# Minibinder mutations at an aromatic site on GDP-mannose pyrophosphatase

A tryptophan on a β-strand, with a second tryptophan in the adjoining loop, marked the binding site on the target, a bacterial GDP-mannose pyrophosphatase. All structures and binding effects described here came from computation, not from experiment.

Target sequence: MLKRWTKESSRIVTENPWWTYRLDRFRIPGGAQGEYHFVDSRGSSMVVPVDGDGRLLLVNQYRYLCDRESVEFPCGGVKEGRTHAEMAAIELEEETGHSAERLVEAGTFNPFNGVTNEMCRVYIARGLRPSDRRPDETEEFELLRCTPDEVDALITAGTIWDGMSLAAWCIVKPKLRSNE

The starting design was a 73-residue, three-helix minibinder: QEKSESEKVAEEVVKIMEEGAEKGDLEGAKEEAKEVVEKNGKLTRHNEFVLMIIIPMMAAYYAEQRARRRRRR

Modelled complex:
């Protein structure tokens, strides 16, 4: 087990509703001091929805920064006052129009280690049912239903290129045997 | 407690970007902020974080806030 460092102080340099820039001062074992500038996050939740036929629900959306369509699993940042599980349910409904009878946490990952402390928790959603919740008016999503083999093929083709979706699939795919 | 050079740079960059947003000159603010970072050292990990992460993220946030005001709902 590697030795842990000691946080000596922490302050917000600046923040807005989207993110917080935080600065920590720390001391390593042996007494040397340092600073860590990072994006401070409440975390995120990602959902891999599985329908009654064993198909995965993914959403296609436009990503402005890369000027490209992106096929992804539903995901969103954890809002103040919400748990990861609550946000998973909210994001599933908002992006796919479905609710789930069961949400089970399958794993976790950090999407940008060294820059942020964000932990994304990945859920498998089963018992999907249509819901009345509507997407945000400014968001446009196209729903896809894919078998696990089709998801793999989309990854191989480069159609799924979102790193968080690739990580979620890596975690979830081994668990999609019966009763998972 | 005495502030490090990287901390002073970070605070100055934040101030420049906030002031630029207030006066509607984000492009000028980005150029000024980059100059501050480059003048105070170009090879530290902290300077890379400010250049590659903070400046673009602040610019994106303020650009979006301006666009929302123009669109009016």

Binder helix 3 lay across those tryptophans, W19 and W18, and neighbouring target residues Y21 and H37. Helix 1 and the N-terminal loop met the target's charged R11, R25 and E35. Each candidate was made from, and compared with, the best design so far, called the working design. All mutations were in the binder.

## A10Y and E64V

A10 in helix 1 rested against target Y21, and E64 in helix 3 against W18. Together, the mutations were predicted to impair binding severely and were discarded. No reliable bound arrangement emerged. Tyrosine may have been too large for alanine's space, but neither change was tested alone.

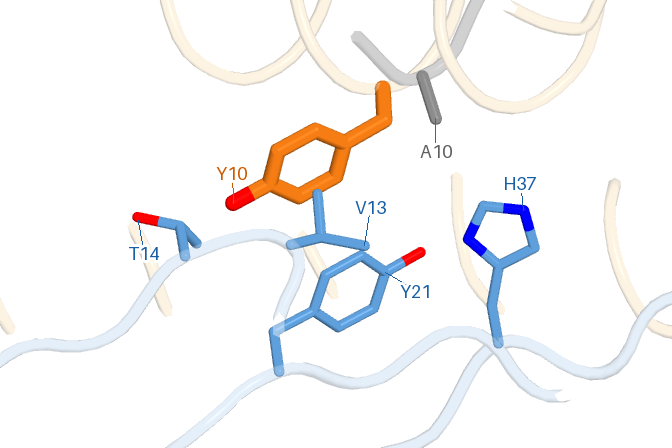
A10Y near target V13, T14, Y21 and H37, with the old side chain gray, the new one orange and target residues blue. In every panel, a dashed line is a polar contact in that particular model; the text goes by what most predictions agree on, which may be fewer bonds.

## M58N

M58 in helix 3 contacted target T14 and W19. Asparagine was predicted to be neutral, so methionine stayed. The shorter, polar side chain still reached W19 but not T14, suggesting that the T14 contact mattered little.

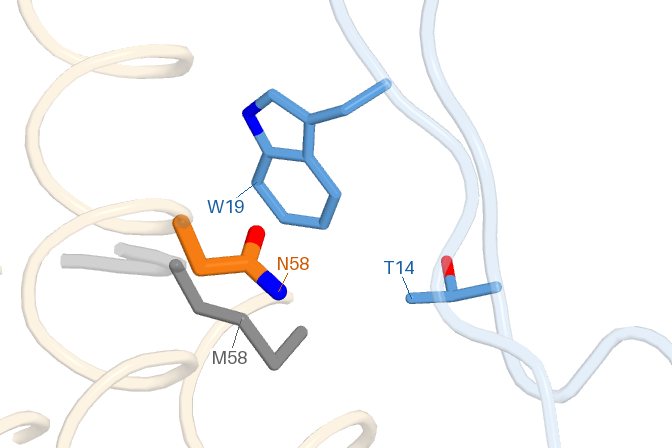
M58N with target T14 and W19.

## F49L

F49 in helix 3 lay against target Y21, H37, F38 and V39. Leucine was predicted to improve binding greatly, and this candidate became the working design. L49 had no persistent target contact, but the binder shifted: N47 and V50 settled against H37, while H46 lost its packing there and its hydrogen bond to the E35 backbone. Despite its contacts, the bulky ring may have held the helix in a less favorable position.

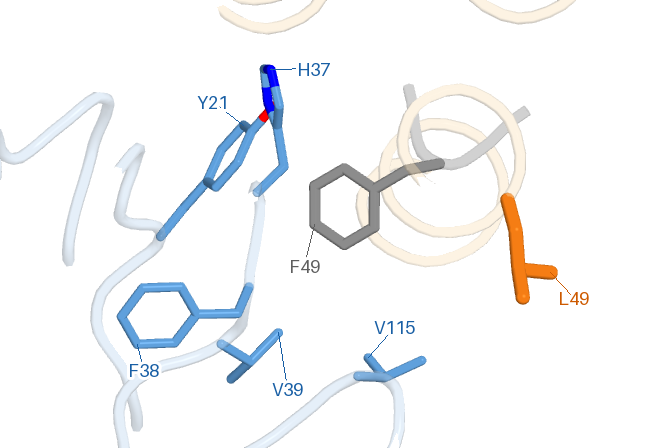
F49L with target Y21, H37, F38, V39 and V115.

## E31K

E31 in helix 2 had no lasting contact with the target. Reversing its charge was expected to make no real difference and was not adopted. Lysine made no contact either, as suited a position outside the interface.

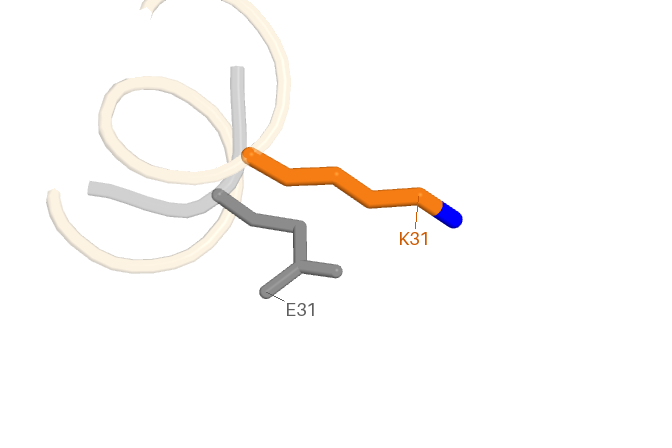
E31K, with no target residue close enough to show.

## S6T and M58L

S6 in helix 1 hydrogen-bonded to target E35 and H37 and also packed against H37, while M58 now touched only W19. The pair was expected to hurt and was rejected. T6 kept the hydrogen bonds but lost the packing, and L58 still met W19. Threonine's extra methyl group may have fitted poorly, although leucine could also have been responsible.

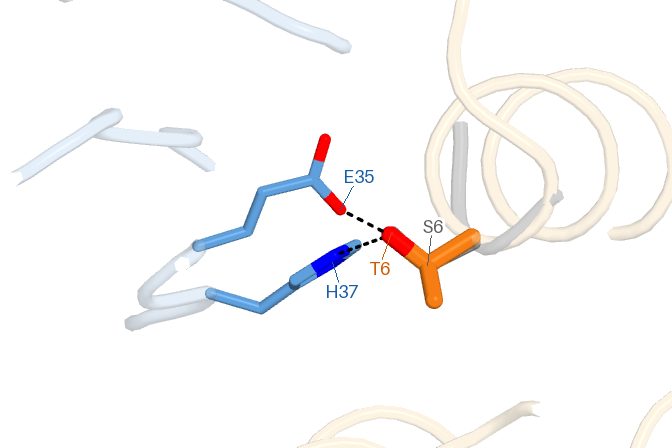
S6T with target E35 and H37.

## L51F

L51 in helix 3 leaned on target Y21. The prediction for phenylalanine was strongly deleterious, and leucine was retained. The complex could no longer be modelled with confidence, perhaps because a rigid ring did not fit where leucine had.

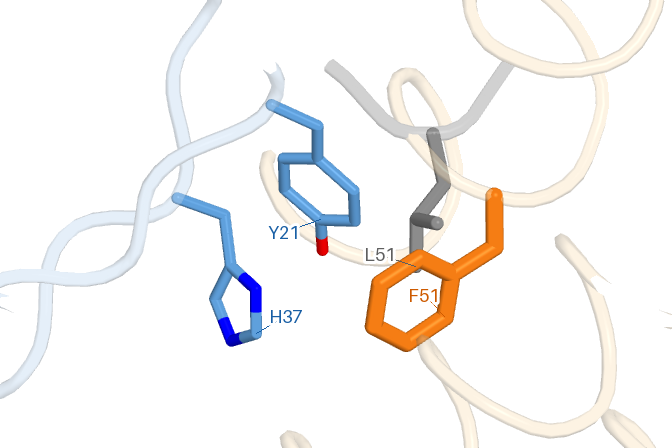
L51F with target Y21 and H37.

## S6K

S6, hydrogen-bonded to target E35 and H37, was next changed alone. Lysine was expected to hurt badly and was dropped. No dependable binding position was found. Although lysine could in principle pair with E35, this spot probably needed a short side chain with a hydroxyl.

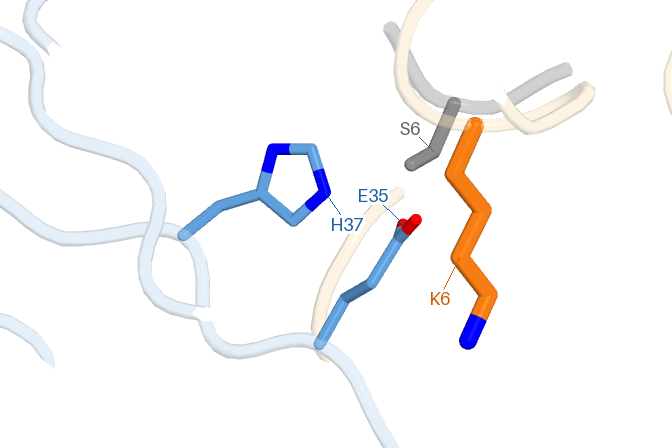
S6K with target E35 and H37.

## Q1S

The N-terminal Q1 only grazed target R25. Serine was predicted to leave binding essentially unchanged, and glutamine remained. The marginal contact disappeared, so it had probably contributed little.

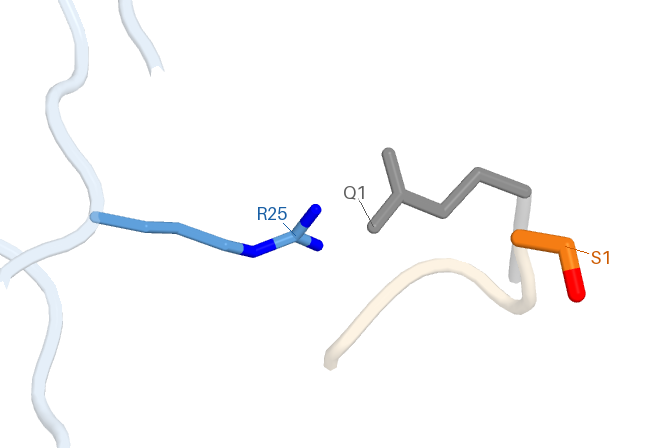
Q1S with target R25.

## Y61K

Y61 in helix 3 covered target N16, P17 and W18. Its replacement was predicted to impair binding sharply and was not kept. Lysine reached W18 and W19 but left N16 and P17, and binder E64 also lost contact with W18. A flat ring probably matched this proline and tryptophan surface better than a thin, charged chain.

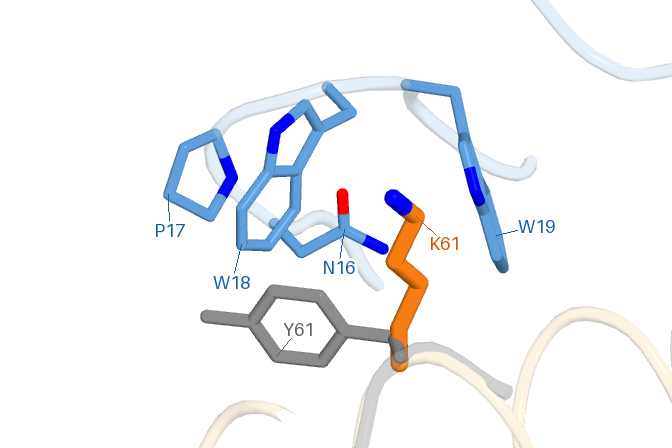
Y61K with target N16, P17, W18 and W19.

## N47S

N47, early in helix 3, pressed against target H37. Serine was predicted to be beneficial and joined F49L in the working design. S47 only brushed E35 and H37. The smaller residue may have relieved crowding, since no added interaction accounted for the gain.

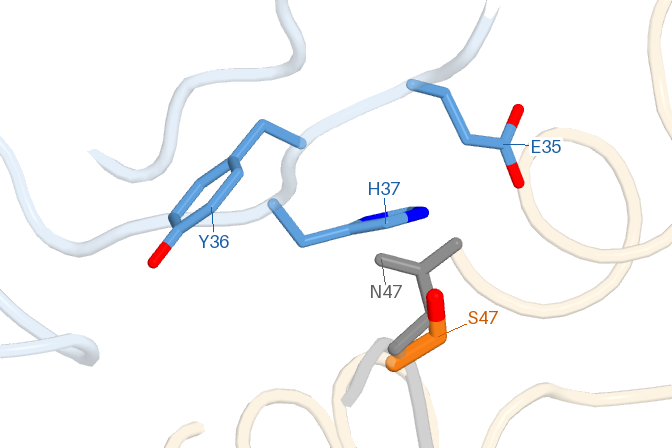
N47S with target E35, Y36 and H37.

## E48A

E48 in helix 3 did not consistently touch the target. Alanine was predicted to impair binding, so glutamate was preserved. A48 also stayed clear of the target, and the contacts offered no explanation for the loss.

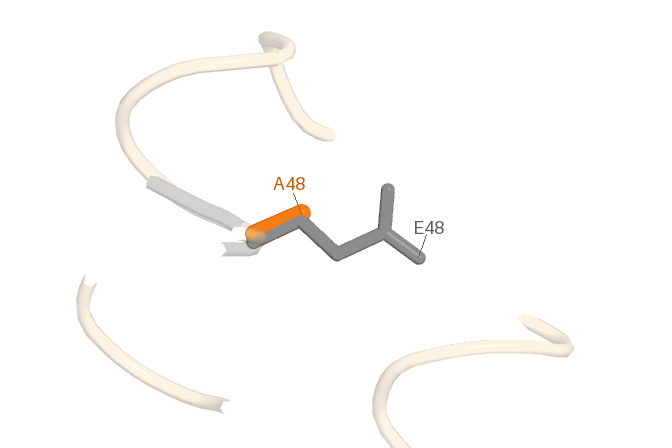
E48A, with no target residue near enough to draw.

## I53V and P56N

In helix 3, I53 contacted target F112 and V115, whereas P56 had no stable target partner. This combination was expected to help, and both mutations were carried forward. V53 kept only V115, and N56 gained contact with L65. Elsewhere, binder V14 reached Y21, E27 hydrogen-bonded to Y64, and H46 moved its hydrogen bond from the backbone of H37 to that of G114. Proline disrupts a helix's backbone hydrogen bonding, so its removal may have let helix 3 settle better, but the mutations' separate effects were unknown.

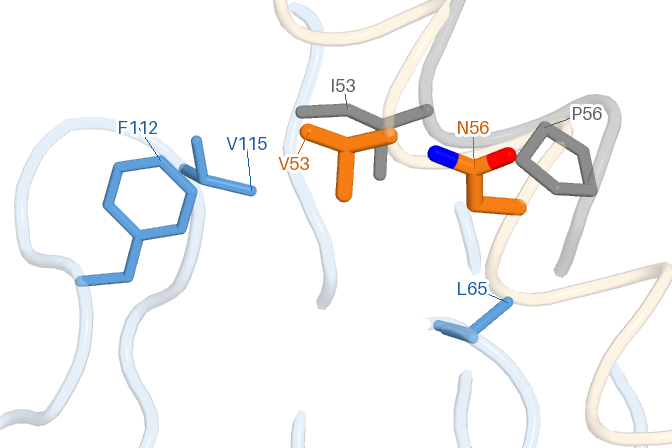
I53V and P56N with target L65, F112 and V115.

## E2D

E2 in the N-terminal loop made a backbone hydrogen bond with target R25. A neutral effect was predicted for aspartate, which was not taken up. The bond persisted, as was reasonable for an interaction made through the main chain.

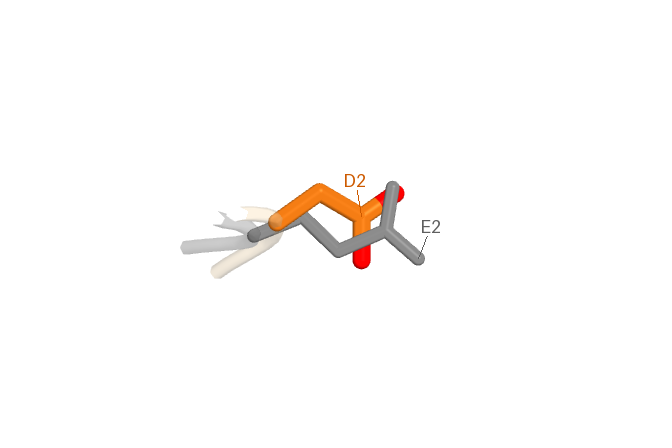
E2D, with no target residue within drawing range.

## I54V

I54 in helix 3 sat against target Y21. Valine was expected neither to help nor to hurt, leaving the working design unchanged. V54 still met Y21. Binder V14 lost that tyrosine, while V50 gained target V115 and M58 regained T14, so the small packing changes may have balanced out.

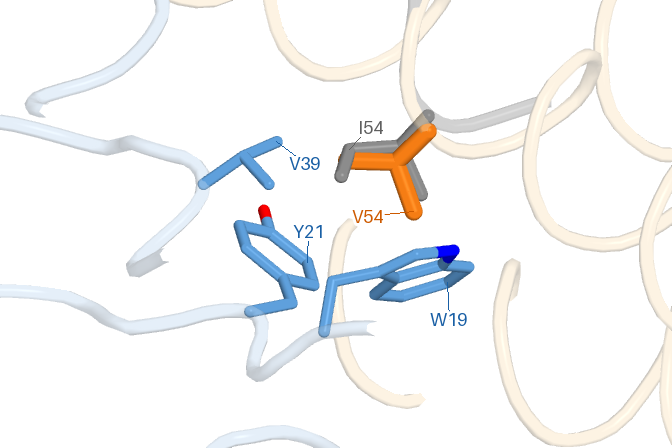
I54V with target W19, Y21 and V39.

## E2L and M57E

E2 supplied the backbone bond to target R25, and M57 in helix 3 spanned W19 and V39. The double mutation was predicted to be neutral and was set aside. L2 barely reached R25, and E57 retained W19 but not V39. Binder E27 and N56 lost their contacts with Y64 and L65, E7 stopped packing on R11, and M58 gained T14. Either the lost contacts were individually modest or opposing effects cancelled.

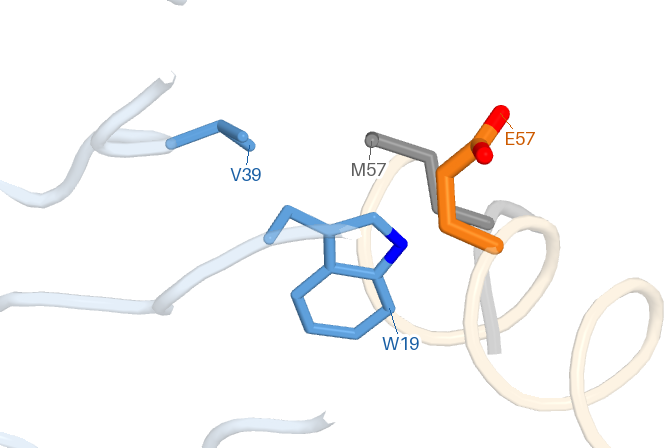
M57E with target W19 and V39.

## L51H and N56R

L51 contacted target Y21, and N56 contacted L65. These mutations were jointly predicted to be highly deleterious and were rejected. H51 lay against H37 instead of Y21, R56 scarcely met L65, and binder H46 returned from the G114 backbone to that of H37. As with L51F, a ring at position 51 may have fitted badly, though arginine's share could not be separated.

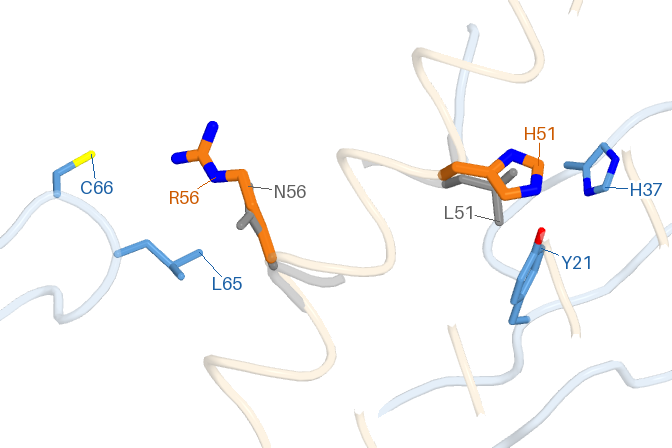
L51H and N56R with target Y21, H37, L65 and C66.

## The final design

The best design combined N47S, F49L, I53V and P56N. It was predicted to bind far better than the starting design, with a confidently modelled interface.

Final sequence: QEKSESEKVAEEVVKIMEEGAEKGDLEGAKEEAKEVVEKNGKLTRHSELVLMVIINMMAAYYAEQRARRRRRR

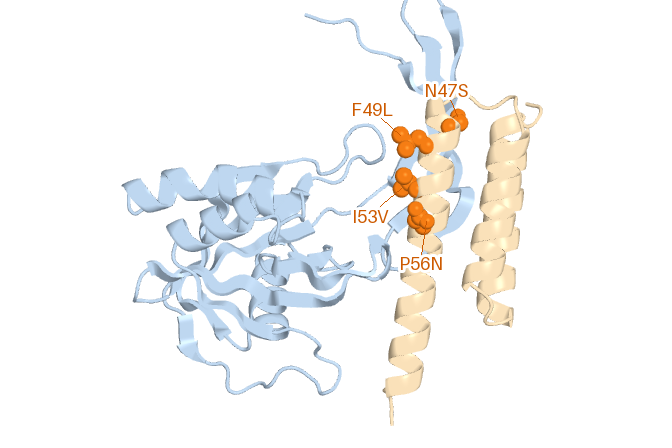
The final complex, with the target pale blue, the binder pale orange and side chains that differ from the start as orange spheres.

## What the predictions favored

The predictions favored compact nonpolar side chains around target Y21, supplied by binder A10, V14, L51 and I54, and an aromatic ring at position 61 over target N16, P17 and W18. Methionines 57 and 58 covered W19 but were less demanding, as each gave way to a polar residue in a neutral candidate. At the polar edge, a small hydroxyl at position 6 suited target E35 and H37. Binder E7 and E11 formed salt bridges with target R11, and E7 also with R25, although neither was varied.

Near target H37, smaller residues were preferred: serine at 47 and leucine at 49, even at the cost of direct contacts. Valine at 53 and asparagine at 56 were favored as a pair, extending the interface to target Y64 and L65. The changes to avoid were lysine at 6 or 61, phenylalanine at 51, alanine at 48 and, less certainly, tyrosine at 10 or histidine at 51. Overall, a close fit of helix 3 to the aromatic surface appeared to matter more than side-chain bulk.